The target is (R)-2-hydroxyglutarate dehydrogenase (hgdH) from Acidaminococcus fermentans.

Target sequence: MKVLCYGVRDVELPIFEACNKEFGYDIKCVPDYLNTKETAEMAAGFDAVILRGNCFANKQNLDIYKKLGVKYILTRTAGTDHIDKEYAKELGFPMAFVPRYSPNAIAELAVTQAMMLLRHTAYTTSRTAKKNFKVDAFMFSKEVRNCTVGVVGLGRIGRVAAQIFHGMGATVIGEDVFEIKGIEDYCTQVSLDEVLEKSDIITIHAPYIKENGAVVTRDFLKKMKDGAILVNCARGQLVDTEAVIEAVESGKLGGYGCDVLDGEASVFGKDLEGQKLENPLFEKLVDLYPRVLITPHLGSYTDEAVKNMVEVSYQNLKDLAETGDCPNKIK

Starting nanobody (VHH), numbered sequentially: QVQLQESGGGLVQPGSSLRLSCAASGFDFSSLMMAWVRQAPGKGPEWVSSIDHSGTRTMYATSVKGRFSISRDNPSKTLYLQMNSLRPEDSAVYYCARLNKVPEAHTYDYRGQGTQVTVSS

Backbone model:
């Protein structure tokens, strides 16, 4: 079975090779994403492809895959919106995804951003990088053990974030649209209004449900404690970007951290140093550093997350090839 | 087995009010997010409103915000939709739905017959 893997970084190659020892595929890993006719044509002579979120399996690229004789479409992502699923089914492509890979990877990044904002480490280290070692009042910090941390979304990732903050000594409260059981040792489930009213730090781990829209609205921000910290390492669509900018500018938010942006494809993965960004909201967010921290969708860029994505993708392919089905089959 | 039974629809004039009810059984109603979805003839389903497990967080489609009010009574396992200032474009079959956890994404699951709301002058 010949497999073309898109969007593979050099540091990930050993993981792809090690995971393949149990499967024995003929793998080729490329740094390119499926985003043009030319990158789709790279699949010539391959039986299967493994995509990433920046790969676009649109009608044009699916037509090319069909013509080339590609049989299986795998994606090492939890999201599947980058695939035209209806058209792929119409063309007869079995498809599979990776619903879960490392809640710890994403939770840790959210905790890191929250702690950098709480302890002012981006501000302080940016100054010492310029040889300024003076201490000022903006460096004065509240210890996390004296904070209430609010977790919005108590799925797998949110529960890990809650456990980490609890282990650091914080009072942890959380909200979810479902009643969540089995969390009482490290988190008290409360209403959203109570999270907003009491939390010094709020971290977002909710899924994006299109019908419901954004979670972090102007009303959400108005109800937060003055000077509180907000972190979003979940989905960019959960946050009204303009509202967050206004809240940081006014001082309503003491800091904002994110690993995602609504419309992030226009900037993430690109070297735009010295250029004005086309999206004026993103330009404003960058200008608010170090009160705004942006990481470019790195939440799953870890050893365990990549290992799980690759192993599950290889297993999905095996199951599809051997039985025509798998537990992670798309639709 | 999961059952959702909608009621309270009818034929009314523009500007009228109606209150829809949904009786739920066969699942842990009090632990789930619930919603109303409507479908007009020849159109796809349209989300109307959602309410969290506790009843404290509510959300509305832009087209109904300020006119409709969702509520729930967990002891009686009943979901409600108060519809005020009804317009002809609100005419549809209204379905009660629950948010279903699935590996790919959370989806609204509706199984009832629905209740017809018709607003005409």
């Amino acid at each position: 079975m010949k497999v073309l893997c898109y969007g593979v970084r050099d540091v990930e190659l050993p993981i792809f090779e090690a995971c393949n020892k149990e499967f024995g595929y003929d793998i080729k890993c490329v740094p390119d994403y499926l985003n043009t006719k030319e990158t789709a044509e790279m699949a010539a002579g391959f039986d299967a492809v493994i995509l990433r979120g920046n790969c676009f399996a649109n009608k044009q690229n699916l037509d090319i895959y069909k013509k080339l004789g590609v049989k299986y479409i795998l994606t090492r992502t939890a999201g599947t919106d980058h695939i035209d699923k209806e058209y792929a089914k119409e063309l007869g492509f079995p498809m599979a995804f990776v619903p879960r890979y490392s809640p710890n990877a994403i939770a840790e990044l959210a905790v890191t951003q929250a702690m950098m904002l709480l302890r002012h480490t981006a501000y302080t280290t940016s100054r010492t990088a310029k040889k300024n070692f003076k201490v000022d009042a903006f460096m004065f910090s509240k210890e996390v053990r004296n904070c209430t941390v609010g977790v919005v979304g108590l799925g797998r990732i949110g529960r890990v974030a809650a456990q980490i903050f609890h282990g650091m000594g914080a009072t942890v409260i959380g909200e979810d649209v479902f009643e969540i059981k089995g969390i009482e040792d490290y988190c008290t489930q409360v209403s959203l209004d109570e999270v907003l009213e009491k939390s010094d730090i709020i971290t977002i781990h909710a899924p994006y449900i299109k019908e419901n829209g954004a979670v972090v609205t102007r009303d959400f921000l108005k109800k937060m404690k003055d000077g509180a910290i907000l972190v979003n390492c979940a989905r960019g669509q959960l946050v009204d970007t303009e509202a967050v900018i206004e809240a940081v500018e006014s001082g309503k938010l003491g800091g904002y951290g994110c690993d995602v942006l609504d419309g992030e494809a226009s900037v993430f993965g690109k070297d735009l140093e010295g250029q004005k960004l086309e999206n004026p909201l993103f330009e404003k967010l960058v200008d608010l550093y170090p009160r705004v921290l942006i990481t470019p969708h790195l939440g799953s860029y870890t050893d365990e997350a990549v290992k799980n994505m690759v192993e599950v993708s290889y297993q999905n392919l095996k199951d599809l090839a051997e039985t025509g089905d798998c537990p992670n089959k798309i639709k | 087995q999961v059952q959702l039974q909608e009621s309270g629809g009818g034929l009314v004039q523009p500007g009228s009010s109606l209150r829809l009810s949904c009786a739920a059984s066969g699942f842990d109603f009090s632990s789930l997010m619930m919603a109303w979805v409507r479908q007009a003839p020849g159109k796809g389903p349209e989300w109307v409103s959602s309410i969290d497990h506790s009843g404290t967080r509510t959300m509305y489609a832009t087209s109904v915000k300020g006119r409709f009010s969702i509520s729930r009574d967990n002891p009686s396992k009943t979901l409600y939709l108060q519809m005020n200032s009804l317009r002809p474009e609100d005419s549809a079959v209204y379905y009660c739905a629950r948010l279903n956890k699935v590996p790919e994404a959370h989806t609204y699951d509706y199984r009832g017959q629905g209740t017809q709301v018709t607003v005409s002058s």

Every structure and binding outcome here is computed, and none is measured.

## Candidate 1: H53E

In the binder's CDR2, H53 rests against target V177, F178 and E179, hydrogen-bonds to Q189, and pairs its backbone with that of V177. For H53E, the predicted binding verdict is strongly unfavorable, and the starting design remains the baseline. No reliable binding mode emerges. Glutamate probably gives up the ring's packing while bringing negative charge to an already acidic target loop.

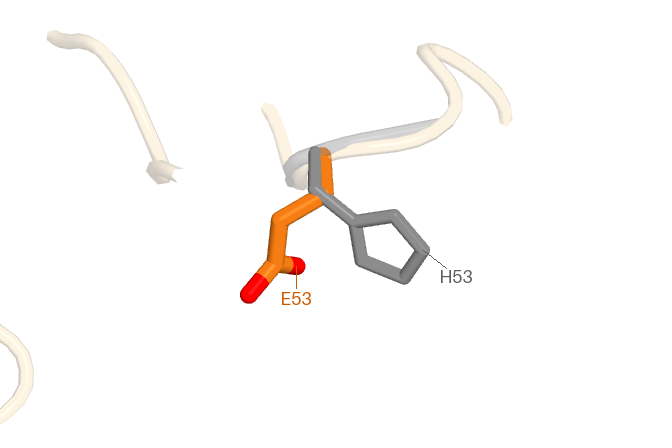
H53E with the old binder laid onto the new pose, the old side chain gray and the new orange; target residues, blue in close-ups, are too distant to draw. In every panel, a dashed line is a polar contact in that particular model; some don't hold up in repeat predictions, and the text doesn't count them.

## Candidate 2: K101T

The binder's K101, in CDR3, lies against target F178. K101T sends predicted affinity sharply down and is dropped. The model cannot place this binder with confidence. A short, branched threonine may lack the reach to cover F178, and it also removes a positive charge from a binder facing an acidic surface.

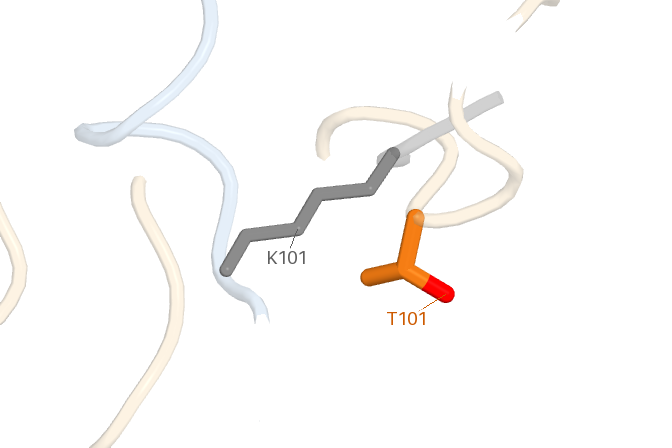
K101T with the old binder laid onto the new pose and no target residue near enough to draw.

## Candidate 3: A105G

A105, also in CDR3, makes no lasting contact with the target. Think of A105G as an upgrade to predicted binding, and it joins the baseline. Glycine makes no steady contact either, although binder H53 gains a hydrogen bond to the backbone of target D176. The benefit is presumably indirect, with glycine allowing CDR3 a backbone shape that alanine disfavors.

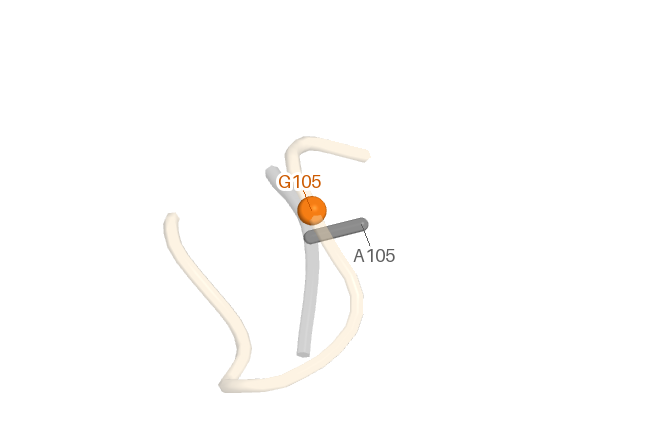
A105G, with no target residue within drawing distance.

## Candidate 4: R57V

R57 in CDR2 forms a salt bridge with target E175 and leans on L192. With R57V, the modelled association seems to deteriorate severely, so arginine stays. The binder's position becomes uncertain, probably because valine can neither pair with the acid nor match arginine's reach.

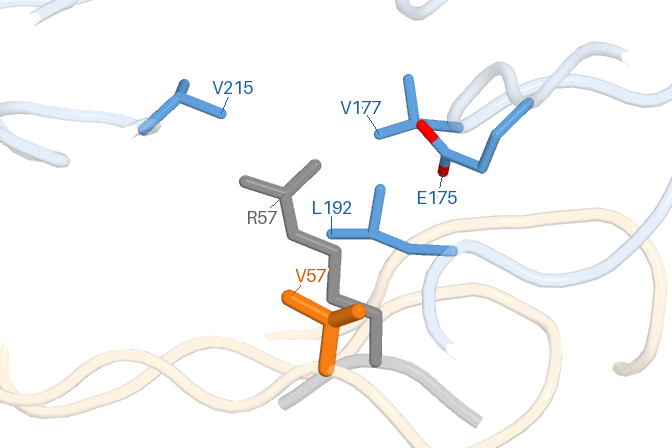
R57V with target E175, V177, L192 and V215.

## Candidate 5: M59V

M59 in CDR2 sits against target N212. The computed verdict on M59V is strongly unfavorable, and the baseline is unchanged. There is no trustworthy pose from which to read contacts. One plausible reason is that valine, which branches close to the backbone, cannot span the distance that methionine covers.

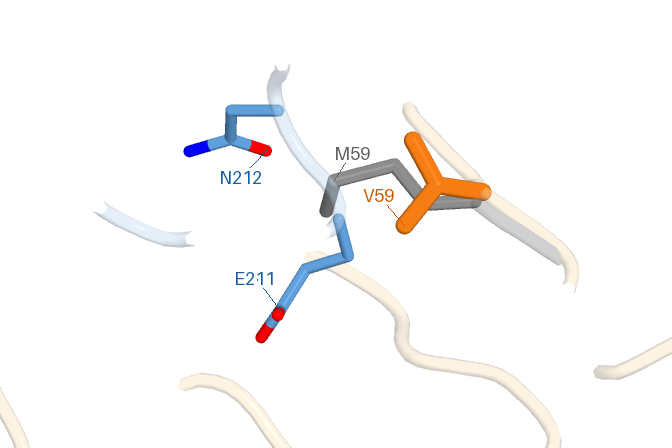
M59V with target E211 and N212, the old binder laid onto the new pose.

## Candidate 6: M59W

This replacement exchanges the same methionine, beside target N212, for a large aromatic residue. Predicted affinity goes up with M59W, which is carried forward alongside A105G.

Tryptophan touches both N212 and V177 of the target, and bridging the two is the likely advantage. Elsewhere, binder M33 gains contact with target F178, and binder P103 with target F97 and P99. The binder also gives up hydrogen bonds from S50 to target N212 and from H53 to the D176 backbone, as well as L99's contact with target I209.

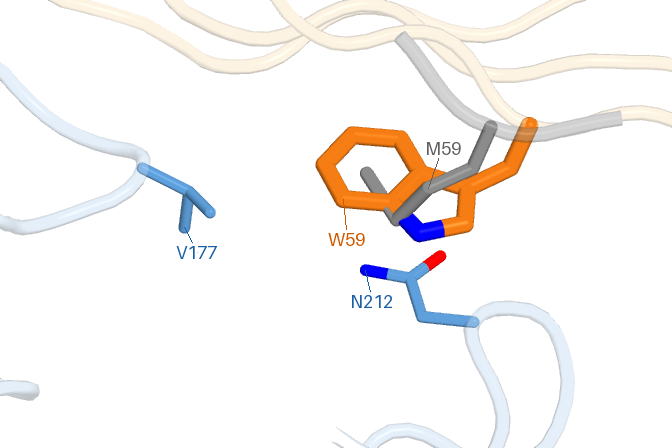
M59W with target V177 and N212.

## Candidate 7: R57W/E104Y

Binder R57 pairs with target E175 and touches L192, while E104 in CDR3 hydrogen-bonds to target T80 and lies against T80 and F97. R57W/E104Y amounts to a major downgrade in predicted binding, and neither replacement is kept. No dependable pose results. Losing the E175 salt bridge would explain both this result and R57V, but E104Y is never tested alone and could share the responsibility.

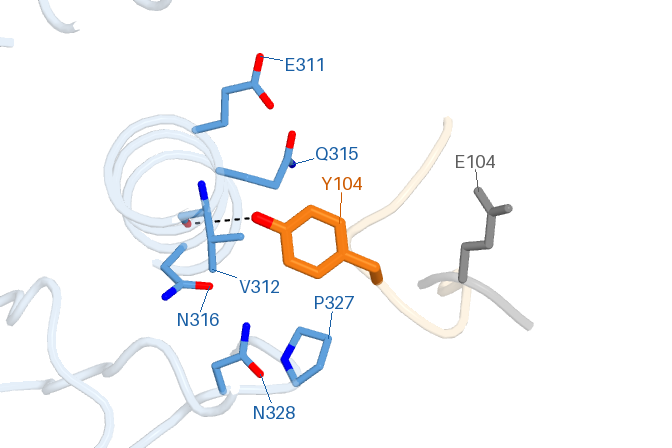
E104Y with target E311, V312, Q315, N316, P327 and N328, the old binder laid onto the new pose.

## Candidate 8: N100Y

N100 in CDR3 has no consistent partner on the target. With N100Y, the modelled association appears to weaken greatly, and asparagine is retained. The binder has no well-defined placement, and the contacts do not explain why. Asparagine may support the loop's shape, or there may be no room for tyrosine.

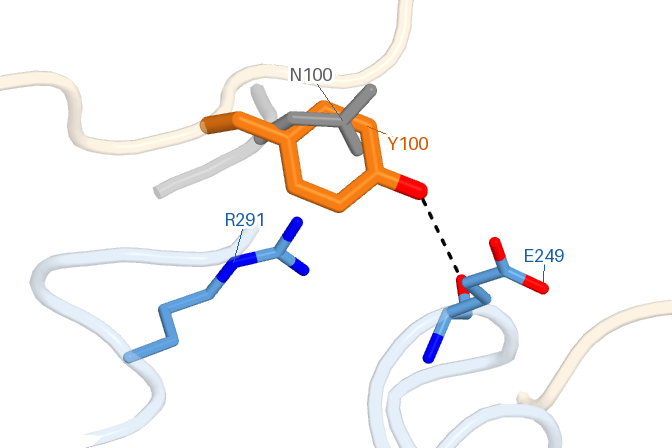
N100Y with target E249 and R291, the old binder laid onto the new pose.

## Candidate 9: K101R/H106Y

Both of these CDR3 residues touch target F178, and H106 also meets target P207 and I209. Looking at K101R/H106Y, the predicted verdict is favorable, and both replacements enter the baseline.

R101 keeps the F178 contact and adds a salt bridge with target D176. Y106 keeps histidine's partners and extends to target V177. Binder E104 gains a salt bridge with target R235, while it and P103 leave target F97, and binder Y108 loses a hydrogen bond to target E211. Better charge pairing and broader aromatic packing could each contribute, but their shares cannot be separated.

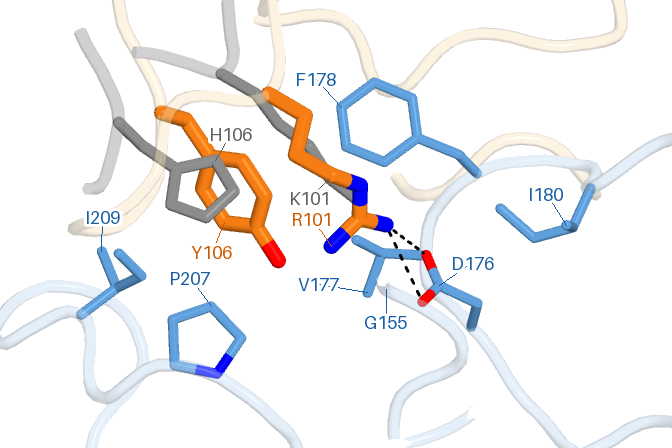
K101R/H106Y with target G155, D176, V177, F178, I180, P207 and I209.

## Candidate 10: D52G

D52 in CDR2 contacts target V177, with its negative charge close to that of target E175. Predicted affinity is essentially flat for D52G, so the baseline stands. Glycine only grazes V177. Binder R57 gains packing against target E175 and binder R101 against target G155, but the salt bridge from E104 to target R235 disappears. Any relief from repulsion may be offset by the lost contacts.

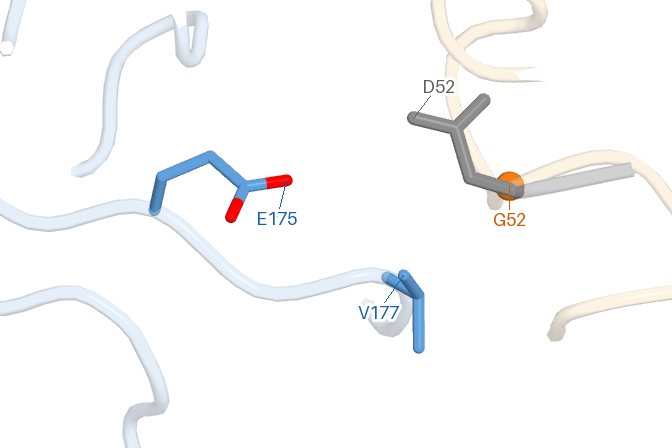
D52G with target E175 and V177.

## Candidate 11: W59T

The binder's W59 spans target V177 and N212. Think of W59T as a downgrade to expected binding, and tryptophan stays. Threonine still touches N212 and hydrogen-bonds to it, but no longer reaches V177. The new polar bond apparently does not repay the loss of the ring's broad surface.

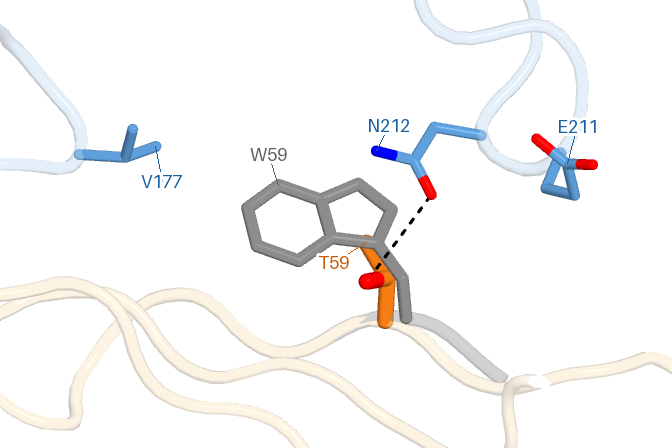
W59T with target V177, E211 and N212.

## Candidate 12: D52N

Here binder D52, against target V177 and near E175, becomes an uncharged amide of similar size. With D52N, the modelled association seems to hold, and the baseline does not change. Asparagine preserves the V177 contact while removing the charge, which suggests that repulsion from E175 costs little.

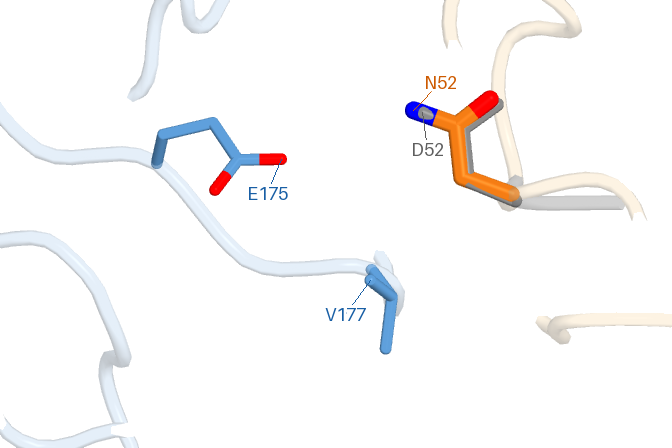
D52N with target E175 and V177.

## Candidate 13: M33G/R101K

M33 in CDR1 covers target V177 and F178, while binder R101 pairs with target D176 and touches F178. The computed verdict on M33G/R101K is strongly unfavorable, and both are discarded. The model finds no convincing arrangement of the complex. Earlier baselines dock with lysine at 101, so stripping away methionine's nonpolar side chain is the likelier cause, though this pair cannot establish that.

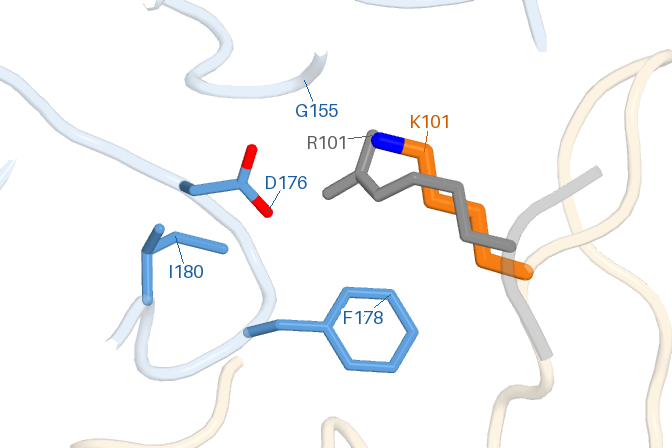
R101K with target G155, D176, F178 and I180.

## Candidate 14: D52S

Binder D52, still touching target V177 beside the like-charged E175, now becomes a small hydroxyl-bearing residue. Predicted affinity edges up with D52S, and the replacement is adopted. Serine maintains the V177 contact, and binder P103 regains target F97. Its compact side chain may fit a little better than asparagine while keeping packing that glycine lacks. Charge removal alone is not enough to explain the slight gain, since all three are neutral.

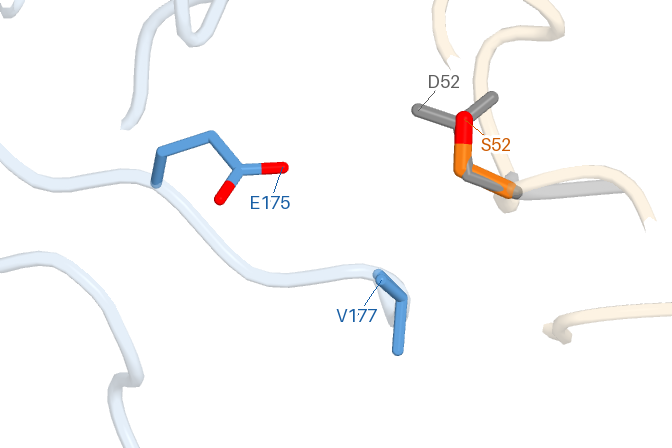
D52S with target E175 and V177.

## Candidate 15: W59Q

Binder W59, resting on target V177 and N212, is exchanged for a flexible polar side chain. W59Q is a downgrade in predicted binding and is not kept. Like threonine, glutamine touches and hydrogen-bonds to N212 but misses V177. Binder S31 gains packing against target E179, whereas P103 loses target F97 and P99, and Y106 loses target P207. Tryptophan's bulk again seems worth more than a hydrogen bond, and it may also help seat CDR3.

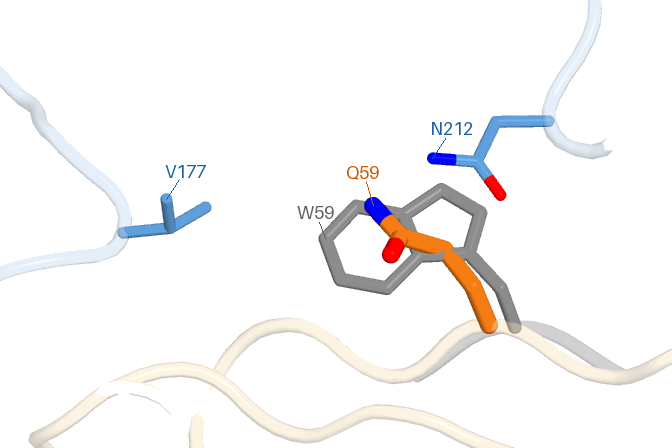
W59Q with target V177 and N212.

## The resulting design

The best design is candidate 14, which carries D52S/M59W/K101R/A105G/H106Y. It is predicted to bind far better than the start, with a confidently modelled interface.

Final sequence: QVQLQESGGGLVQPGSSLRLSCAASGFDFSSLMMAWVRQAPGKGPEWVSSISHSGTRTWYATSVKGRFSISRDNPSKTLYLQMNSLRPEDSAVYYCARLNRVPEGYTYDYRGQGTQVTVSS

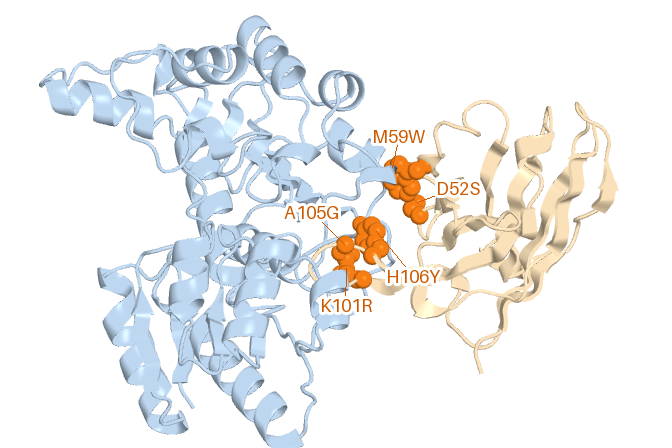
The whole final complex, with the target pale blue, the binder pale orange and the side chains that differ from the start as orange spheres.

## What this target wants

The predictions favor a binder that surrounds target V177 and F178 with aromatic and nonpolar side chains. Binder L32, M33, H53, W59 and Y106 supply that cover, while S31 and H53 form backbone hydrogen bonds with the same target loop. Position 59 gives the clearest lesson: tryptophan, the only residue tried there that reaches both V177 and N212, fares best.

Around this core, the predictions favor complementary charges: binder R57 with target E175, R101 with D176, and E104 with R235. The evidence for arginine at 101 is shared with tyrosine at 106, and E104 is never varied alone. Small residues suit two supporting positions, with glycine preferred at 105 and serine only slightly preferred at 52.

The predictions argue against an acid at binder position 53, short branched residues at 57, 59 or 101, and trading W59's packing for a hydrogen bond. R57W/E104Y and M33G/R101K are also best avoided as pairs. Even positions without steady target contact need care, since tyrosine at 100 is predicted to be very costly.